# Substitutions in a minibinder against a DUF4864 protein

The target was a DUF4864 domain-containing protein from Hyphomicrobiales.

Target sequence: MEPPLPISLEQALYLIRSTLLTLNDANRSGNYTVLHDLAAPDFQAQNSAADLGENFSDLRRRNFDLYGAALLAPQFTETPALDQNGLLRLVGYFPTKPQQIKFDLVFQVVGGQWRLIAIAVATPEAAQTAAQ

Starting minibinder: GGLYEFARASPEAKEAMELLREVRSEEEVEELRRRLRRLGIADRYEFRVEMDEEGRARMSASPGVSDEDLREVVREIRRFLRER

This is the structural model for those sequences.
């Protein structure tokens, strides 16, 4: 039995937008300490700020701008839910062009706050030949 | 552009990435890629090992890759490094 979702859609959107814009600022500045320090302790232990810079180096090299995560509504590809361990997983994409912002984010409650435990971002090509 | 860049709280992911620093050539990446395909993980997770533009071996995978499958990846990378 899945536990009920303990946050509103608006809170989920806040977590998605805040996390992706923090990554965007890190990619623009080369400074990943804010992303690191906002994450859960277990994430911090496994990923230094330097590790994060290496992990997201392709987005940074391309100067890929994630600001569309602030401006558009995302499309969820999995219903937001808690897993068996109480972790919140948020999966979807923002329909930017020519490349989408595809995200998969996992959060853990730490001290009453949802803190990042996993982040994945991809930028697949938006479909150019799809017709309705 | 369809492969994820990612970070997660996973000792197995960290170890796999650290071990990949020891891989130094495209020939080694291609052989390791062949070994990892035999595990069957690549098809389930879009799992890849590639050489980046800076000459470093990197891995990427969809976010659903399990810790169990990552443990198998770690074991295979270790075996490869011992045997080369």
């Amino acid at each position: 039995m899945e536990p009920p979702l303990p946050i509103s859609l608006e809170q989920a959107l806040y977590l998605i937008r805040s996390t992706l814009l923090t990554l965007n600022d890190a990619n623009r500045s080369g400074n990943y300490t804010v992303l690191h320090d906002l994450a859960a302790p277990d994430f911090q232990a496994q990923n230094s700020a330097a590790d994060l810079g290496e992990n997201f180096s392709d987005l940074r090299r391309r100067n890929f701008d994630l600001y569309g995560a602030a401006l558009l509504a995302p499309q969820f590809t999995e219903t937001p839910a808690l897993d068996q361990n109480g972790l919140l997983r948020l999966v979807g994409y923002f329909p930017t062009k020519p490349q989408q912002i595809k995200f998969d984010l996992v959060f853990q409650v730490v001290g009453g706050q949802w803190r990042l435990i996993a982040i994945a971002v991809a930028t697949p090509e938006a479909a150019q030949t799809a017709a309705q | 552009g369809g492969l994820y860049e990612f970070a997660r709280a996973s000792p197995e992911a960290k170890e796999a990435m650290e071990l990949l620093r020891e891989v130094r050539s495209e020939e080694e990446v291609e052989e390791l890629r062949r070994r990892l395909r035999r595990l069957g993980i690549a098809d389930r997770y879009e799992f890849r090992v590639e050489m980046d533009e800076e000459g470093r071996a990197r891995m990427s995978a969809s976010p659903g890759v399990s810790d169990e499958d990552l443990r198998e990846v770690v074991r295979e990378i270790r075996r490869f490094l011992r045997e080369r």

All structures and binding effects described here were predicted by computation, not measured in a laboratory.

## 1. R24L

Predicted binding held with R24L. This binder loop position made no steady contact with the target as either arginine or leucine, which probably explains why removing its charge mattered little. The starting sequence remained the working design.

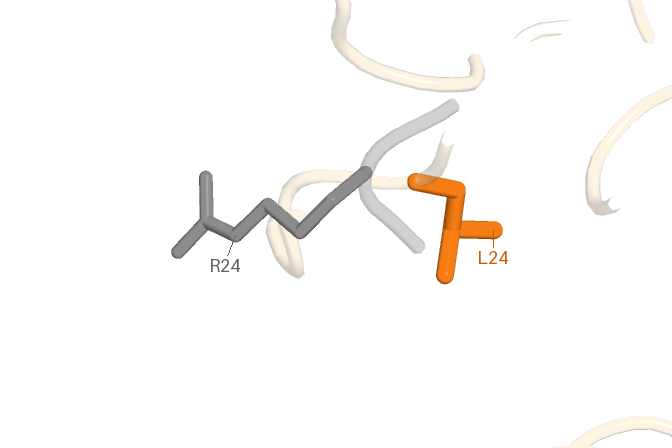
R24L, with the old binder laid onto the new pose, the old side chain gray and the new one orange; target residues, blue in close-ups, were too distant to draw. These views use one predicted model apiece and draw its polar contacts as dashes; some don't hold up in repeat predictions, and the text doesn't count them.

## 2. S10K

The S10K change seemed to hurt predicted binding. Ser10, in a binder loop, had only grazed target Gln46, and the mutant could not be placed reliably on the target. That faint original contact did not explain the loss. Ser10 was kept.

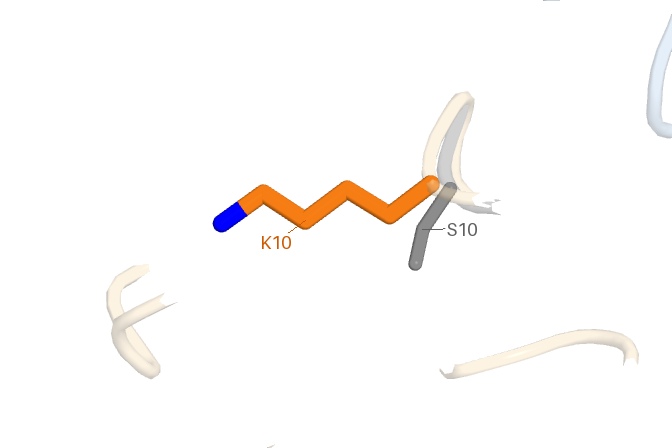
S10K, with no target residue near enough to be drawn.

## 3. R56Y

When introduced into this binder, R56Y was predicted to impair binding. Arg56, on the binder's third strand, had lightly touched target Glu54, whereas the tyrosine mutant's pose was uncertain. A flexible, positive side chain may suit that acidic neighbour better than a rigid ring, though the evidence was thin. Arg56 stayed.

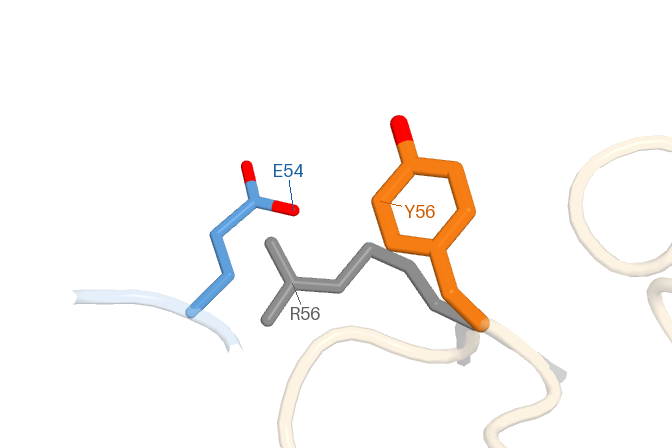
R56Y beside target Glu54.

## 4. Y4W

Y4W amounted to an upgrade in predicted binding. In a binder loop, Tyr4 had rested against target Lys102, Ala120, Val121 and Ala122. Tryptophan kept these contacts and also reached target Phe103 and Asp104, so its larger ring probably covered this part of the target's sheet more fully. The gain came despite the loss of a hydrogen bond from binder Arg58 to the backbone of target Glu54. Y4W entered the working design.

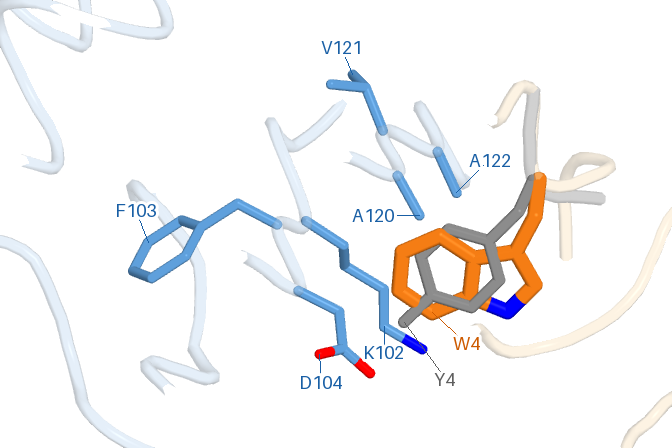
Y4W against target Lys102 to Asp104 and Ala120 to Ala122.

## 5. A61E+P63L

Modelled binding improved with A61E+P63L. Binder loop residue Pro63 had lain against target Asp104 and Ala120, and leucine extended that packing to Ala118 and Ile119. On the binder's third strand, Ala61 had no steady contact and Glu61 only brushed target Ala120. Binder Glu46 also gained a salt bridge to target Lys102. Broader nonpolar packing was a plausible cause, but neither substitution was tested alone. Both were carried forward.

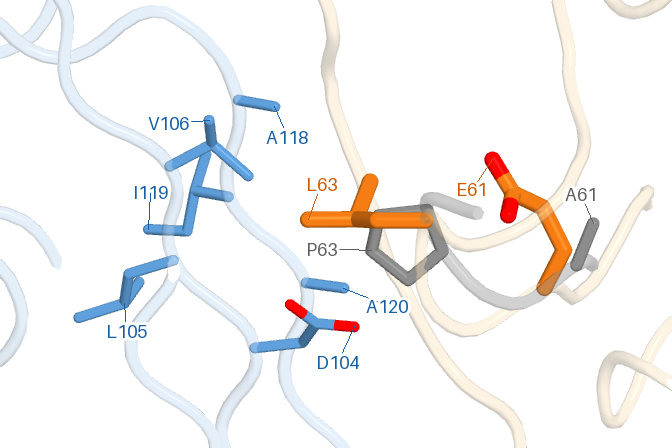
A61E+P63L near target Asp104 to Val106 and Ala118 to Ala120.

## 6. F6D

The F6D change appeared to hurt predicted binding badly. Phe6, on the binder's first strand, had packed against target Ala120 while its backbone hydrogen-bonded to target Asn55. No dependable pose emerged with aspartate. Replacing a large hydrophobic ring with a short, charged group probably sacrificed packing and put charge in a nonpolar setting. Phe6 was retained.

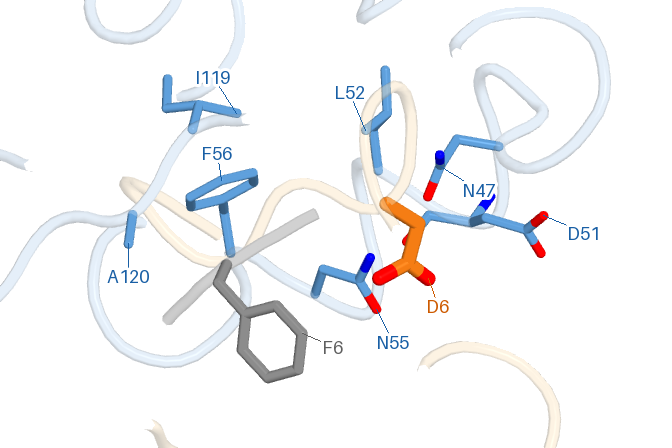
F6D laid onto the earlier design's pose, near target Asn55, Phe56, Ile119 and Ala120.

## 7. E5I+R8P

Introducing E5I+R8P severely impaired computed binding and left the pose unresolved. Binder Glu5 had packed against target Asn55, Phe56 and Asp58, hydrogen-bonded to the backbone of Ser57, Asp58 and Leu59, and paired its own backbone with Val121. Binder Arg8 had contacted target Ala118 and made a backbone hydrogen bond to Asn47. Isoleucine cannot form side-chain hydrogen bonds and proline tends to disrupt strands, so either could have been responsible. Neither was kept.

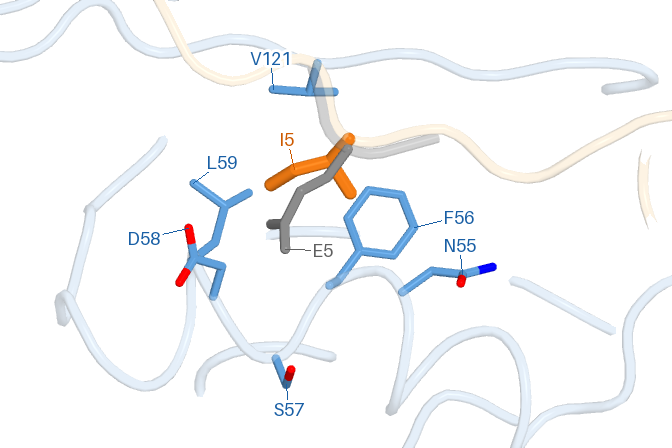
E5I, from the double mutant, with target Asn55 to Leu59 and Val121.

## 8. G1Q

G1Q came out as a neutral substitution for predicted binding. The binder's terminal glycine had no steady contact in the working design, and glutamine merely skimmed target Gln99, Thr123 and Pro124. Binder Arg58 lost its hydrogen bond to target Ser57. Glancing contacts from a chain end probably offered little, and Gly1 stayed.

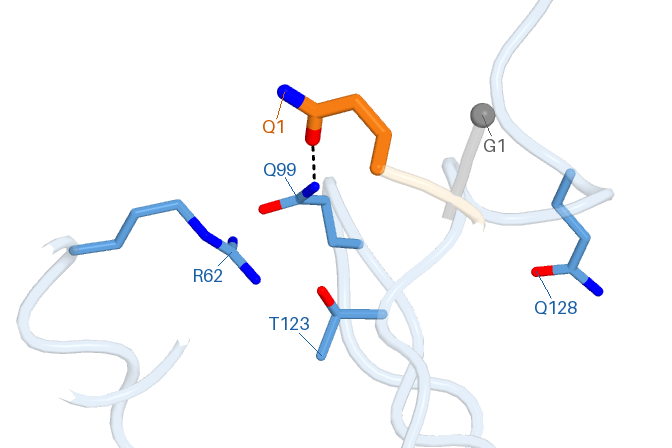
G1Q near target Arg62, Gln99, Thr123 and Gln128.

## 9. A7F

Predicted binding worsened sharply with A7F. Ala7, on the binder's first strand, had sat against target Phe43, its backbone hydrogen-bonded to that of target Ile119. The mutant had no trustworthy placement, suggesting that a phenyl ring was too large for the space alanine's methyl group occupied. The substitution was dropped.

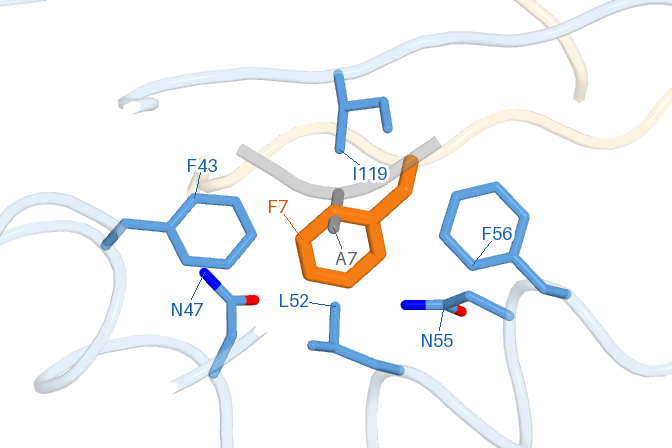
A7F among target Phe43, Asn47, Leu52, Asn55, Phe56 and Ile119.

## 10. E5I+R58I

The E5I+R58I pair seemed to hurt modelled binding. Binder Ile5 packed against target Phe56 and Leu59 and kept the backbone pairing with Val121, but lost glutamate's hydrogen bonds to the target backbone. Binder Ile58 lost arginine's bonds to target Ser57 and the Asn55 backbone. Elsewhere, binder Glu46 lost its salt bridge to target Lys102, and binder Glu54 replaced Glu53 as the partner of target Arg61. New hydrophobic contact apparently did not repay the polar losses, though the substitutions' effects could not be separated. The working design was unchanged.

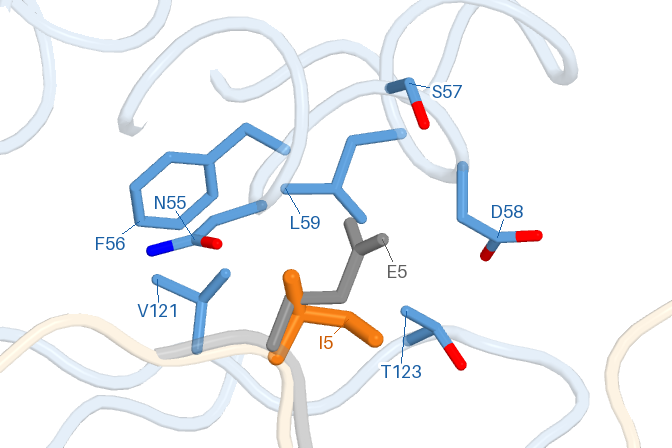
E5I, from the double mutant, with target Asn55 to Leu59, Val121 and Thr123.

## 11. E54D+S62E

In this binder, E54D+S62E had no appreciable effect on predicted binding. Binder Ser62 had grazed target Asp104; Glu62 formed a salt bridge with target Arg89 but brought like charge close to that aspartate. Binder position 54 went from no steady contact to a faint one with target Arg61. Binder Glu53 lost its salt bridge to that arginine, and binder Arg56 its hydrogen bond to target Ser57. Gains and losses may have cancelled, and the pair was not adopted.

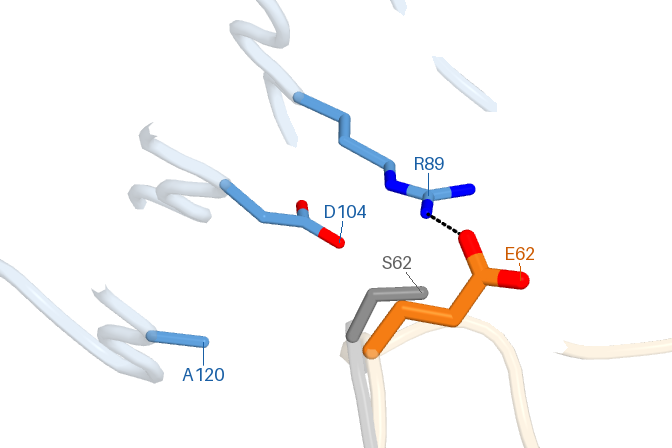
S62E, from the double mutant, with target Arg89, Asp104 and Ala120.

## 12. E53D

E53D was a neutral substitution for computed binding. In this binder loop, aspartate packed against target Arg61 and formed a salt bridge with it, just as glutamate had, so either acidic side chain seemed adequate. Binder Arg56 lost its hydrogen bond to target Ser57 without evident cost. Glu53 remained.

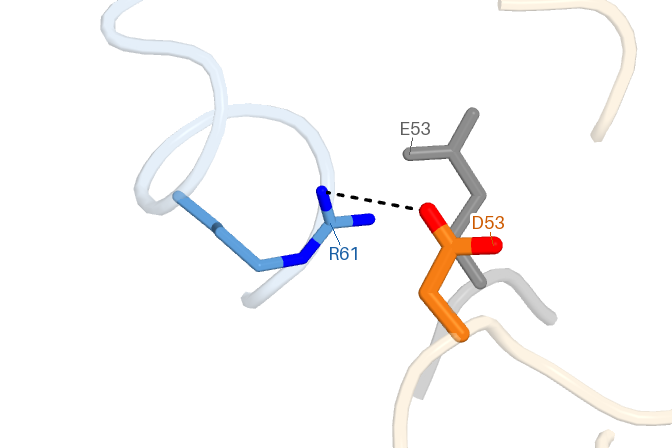
E53D beside target Arg61.

## 13. A7L

Binding with A7L was predicted to be far worse. Leucine retained alanine's contact with target Phe43 and backbone bond to Ile119, and also reached target Asn47, Leu52 and Asn55. Binder Lys14 gained a hydrogen bond to the backbone of target Gln46, but binder Pro11 lost its packing there and binder Arg58 lost its bond to target Ser57. As with phenylalanine, the extra bulk probably crowded a tight site, despite touching more of the target. Ala7 was kept.

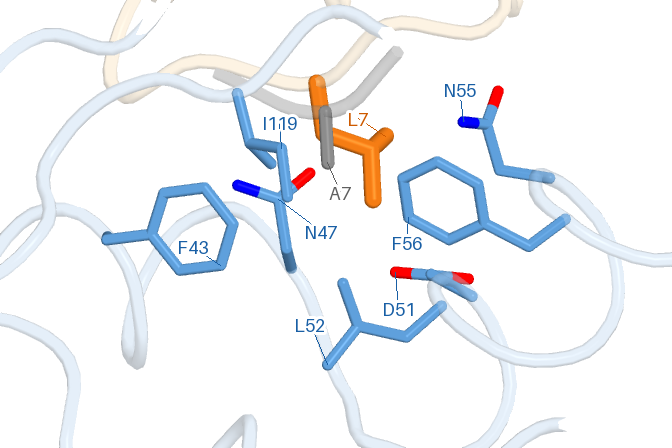
A7L among target Phe43, Asn47, Leu52, Asn55 and Ile119.

## 14. M17R

The M17R change seemed to help predicted binding. Met17, on the binder's first helix, had only just reached target Asn55. Arginine both packed against that residue and hydrogen-bonded to it. Its long chain and hydrogen-donating tip probably suited the asparagine amide better than nonpolar methionine did. M17R joined the working design.

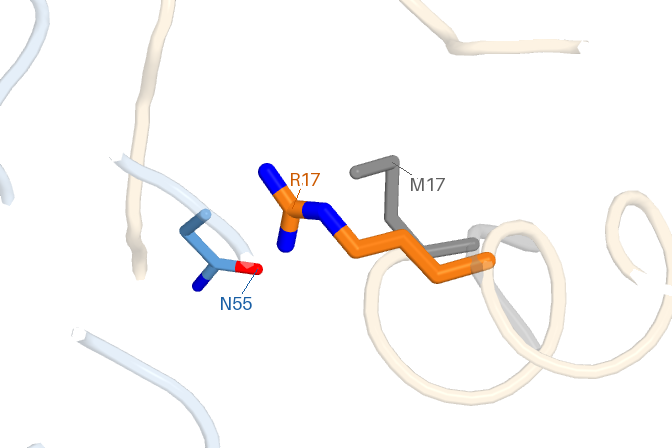
M17R beside target Asn55.

## 15. F6Y+R58L

When introduced together, F6Y+R58L greatly impaired modelled binding. Binder Tyr6 kept phenylalanine's packing against target Ala120 and made a backbone hydrogen bond to Asn55. Binder Leu58 made no steady contact, giving up arginine's bonds to target Asn55 and Ser57. That loss may have contributed, but the contacts did not explain the size of the drop, and a cost from tyrosine's hydroxyl remained possible. Both were discarded.

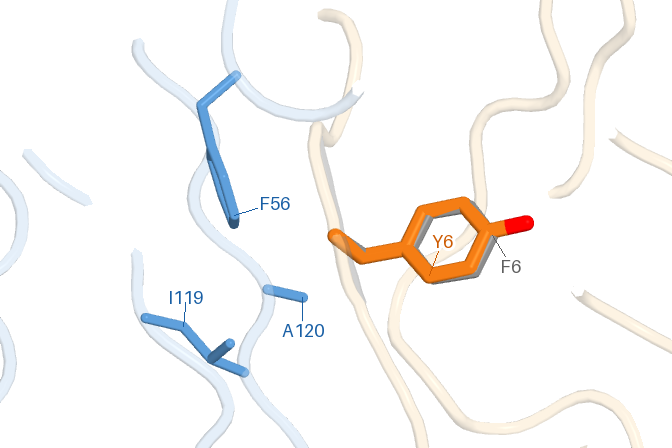
F6Y, from the double mutant, with target Phe56, Ile119 and Ala120.

## 16. R58H

R58H counted as a downgrade in predicted binding. From the binder's third strand, Arg58 had hydrogen-bonded to target Ser57 and the backbone of Asn55, while histidine made no lasting contact. Although polar, histidine was probably too short to span the gap. This single substitution supported a role for arginine that the isoleucine and leucine double mutants had only suggested. Arg58 stayed.

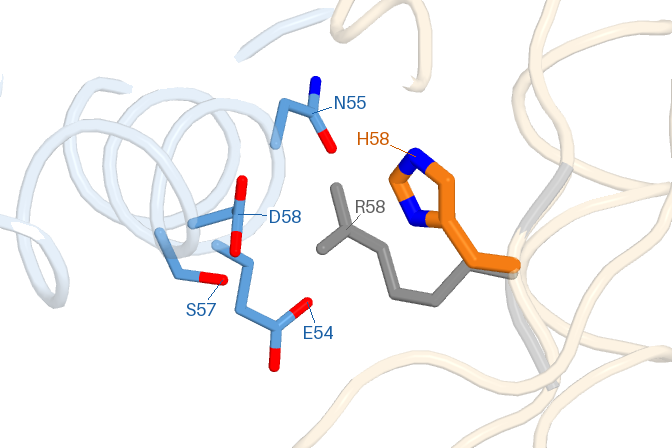
R58H near target Glu54, Asn55, Ser57 and Asp58.

## 17. E5H+L63Y

Computed binding fell steeply with E5H+L63Y. Binder His5 lay against target Phe56, Asp58 and Leu59 and still paired with Val121, but lacked glutamate's side-chain bonds to the target backbone. Binder Tyr63 kept its backbone bond to target Asp104 and contact with Ala118, but traded packing against Asp104, Ile119 and Ala120 for Arg89 and Val106. Binder Arg17 and Glu53 also lost their packing against target Asn55 and Arg61, respectively. Either substitution could have loosened the fit, and neither was carried forward.

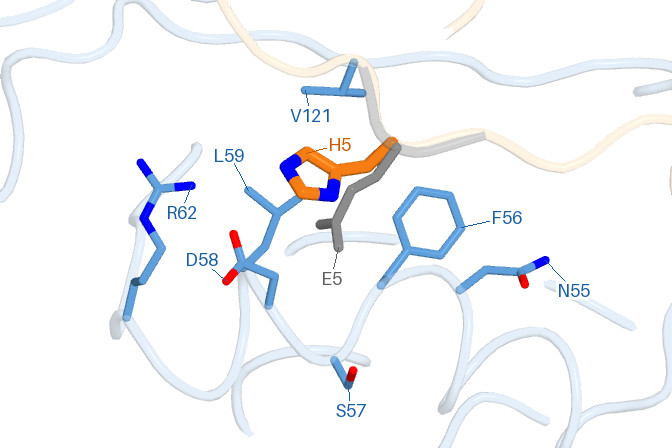
E5H, from the double mutant, with target Asn55 to Leu59, Arg62 and Val121.

## 18. P11N

The P11N change appeared to hurt predicted binding severely. Pro11, in the binder's first helix, had rested against target Gln46. Asparagine kept that contact and added hydrogen bonds to target Asp42 and Asn47, but the binder adopted a different pose. Proline's rigidity may have maintained a geometry worth more than the new bonds. Pro11 was retained.

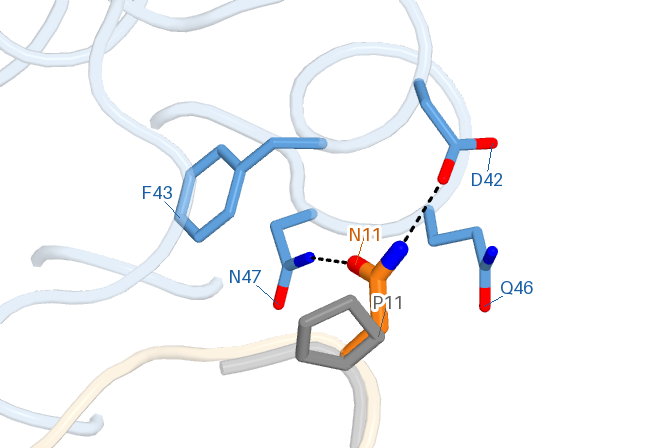
P11N with target Asp42, Phe43, Gln46 and Asn47, the old binder laid onto the new pose.

## The final design and what the target favored

The best design carried Y4W+M17R+A61E+P63L. Its interface was modelled with confidence, and it was predicted to bind far better than the starting minibinder.

Final sequence: GGLWEFARASPEAKEARELLREVRSEEEVEELRRRLRRLGIADRYEFRVEMDEEGRARMSESLGVSDEDLREVVREIRRFLRER

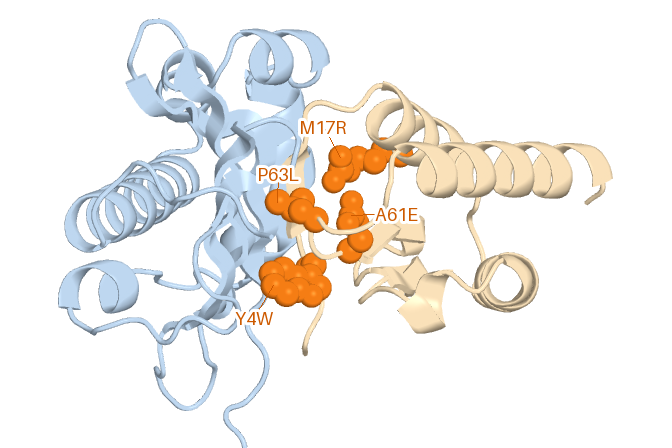
The final complex, with the target pale blue, the binder pale orange and the side chains changed from the start as orange spheres.

The predictions favored a binder whose residues 5, 7 and 9 paired backbone to backbone with target Val121, Ile119 and Ile117. Along this segment they preferred a large aromatic tryptophan at position 4, phenylalanine at 6 and a small alanine at 7, followed by a rigid proline at 11. Binder Glu5 appeared useful for hydrogen-bonding to the target backbone despite nearby target Asp58, although it was never changed alone.

Around that core, the predictions favored long hydrogen-bond donors, binder Arg17 and Arg58, facing the target helix around Asn55 and Ser57. Binder Leu63 appeared to suit the nonpolar patch at target Ala118 to Ala120, though its benefit was seen only together with A61E.

The predictions argued against bulk at binder position 7, aspartate at 6, lysine at 10, asparagine at 11, tyrosine at 56 and shorter side chains at 58. They tended to reward added contacts when the central strand's close fit and the overall pose were preserved.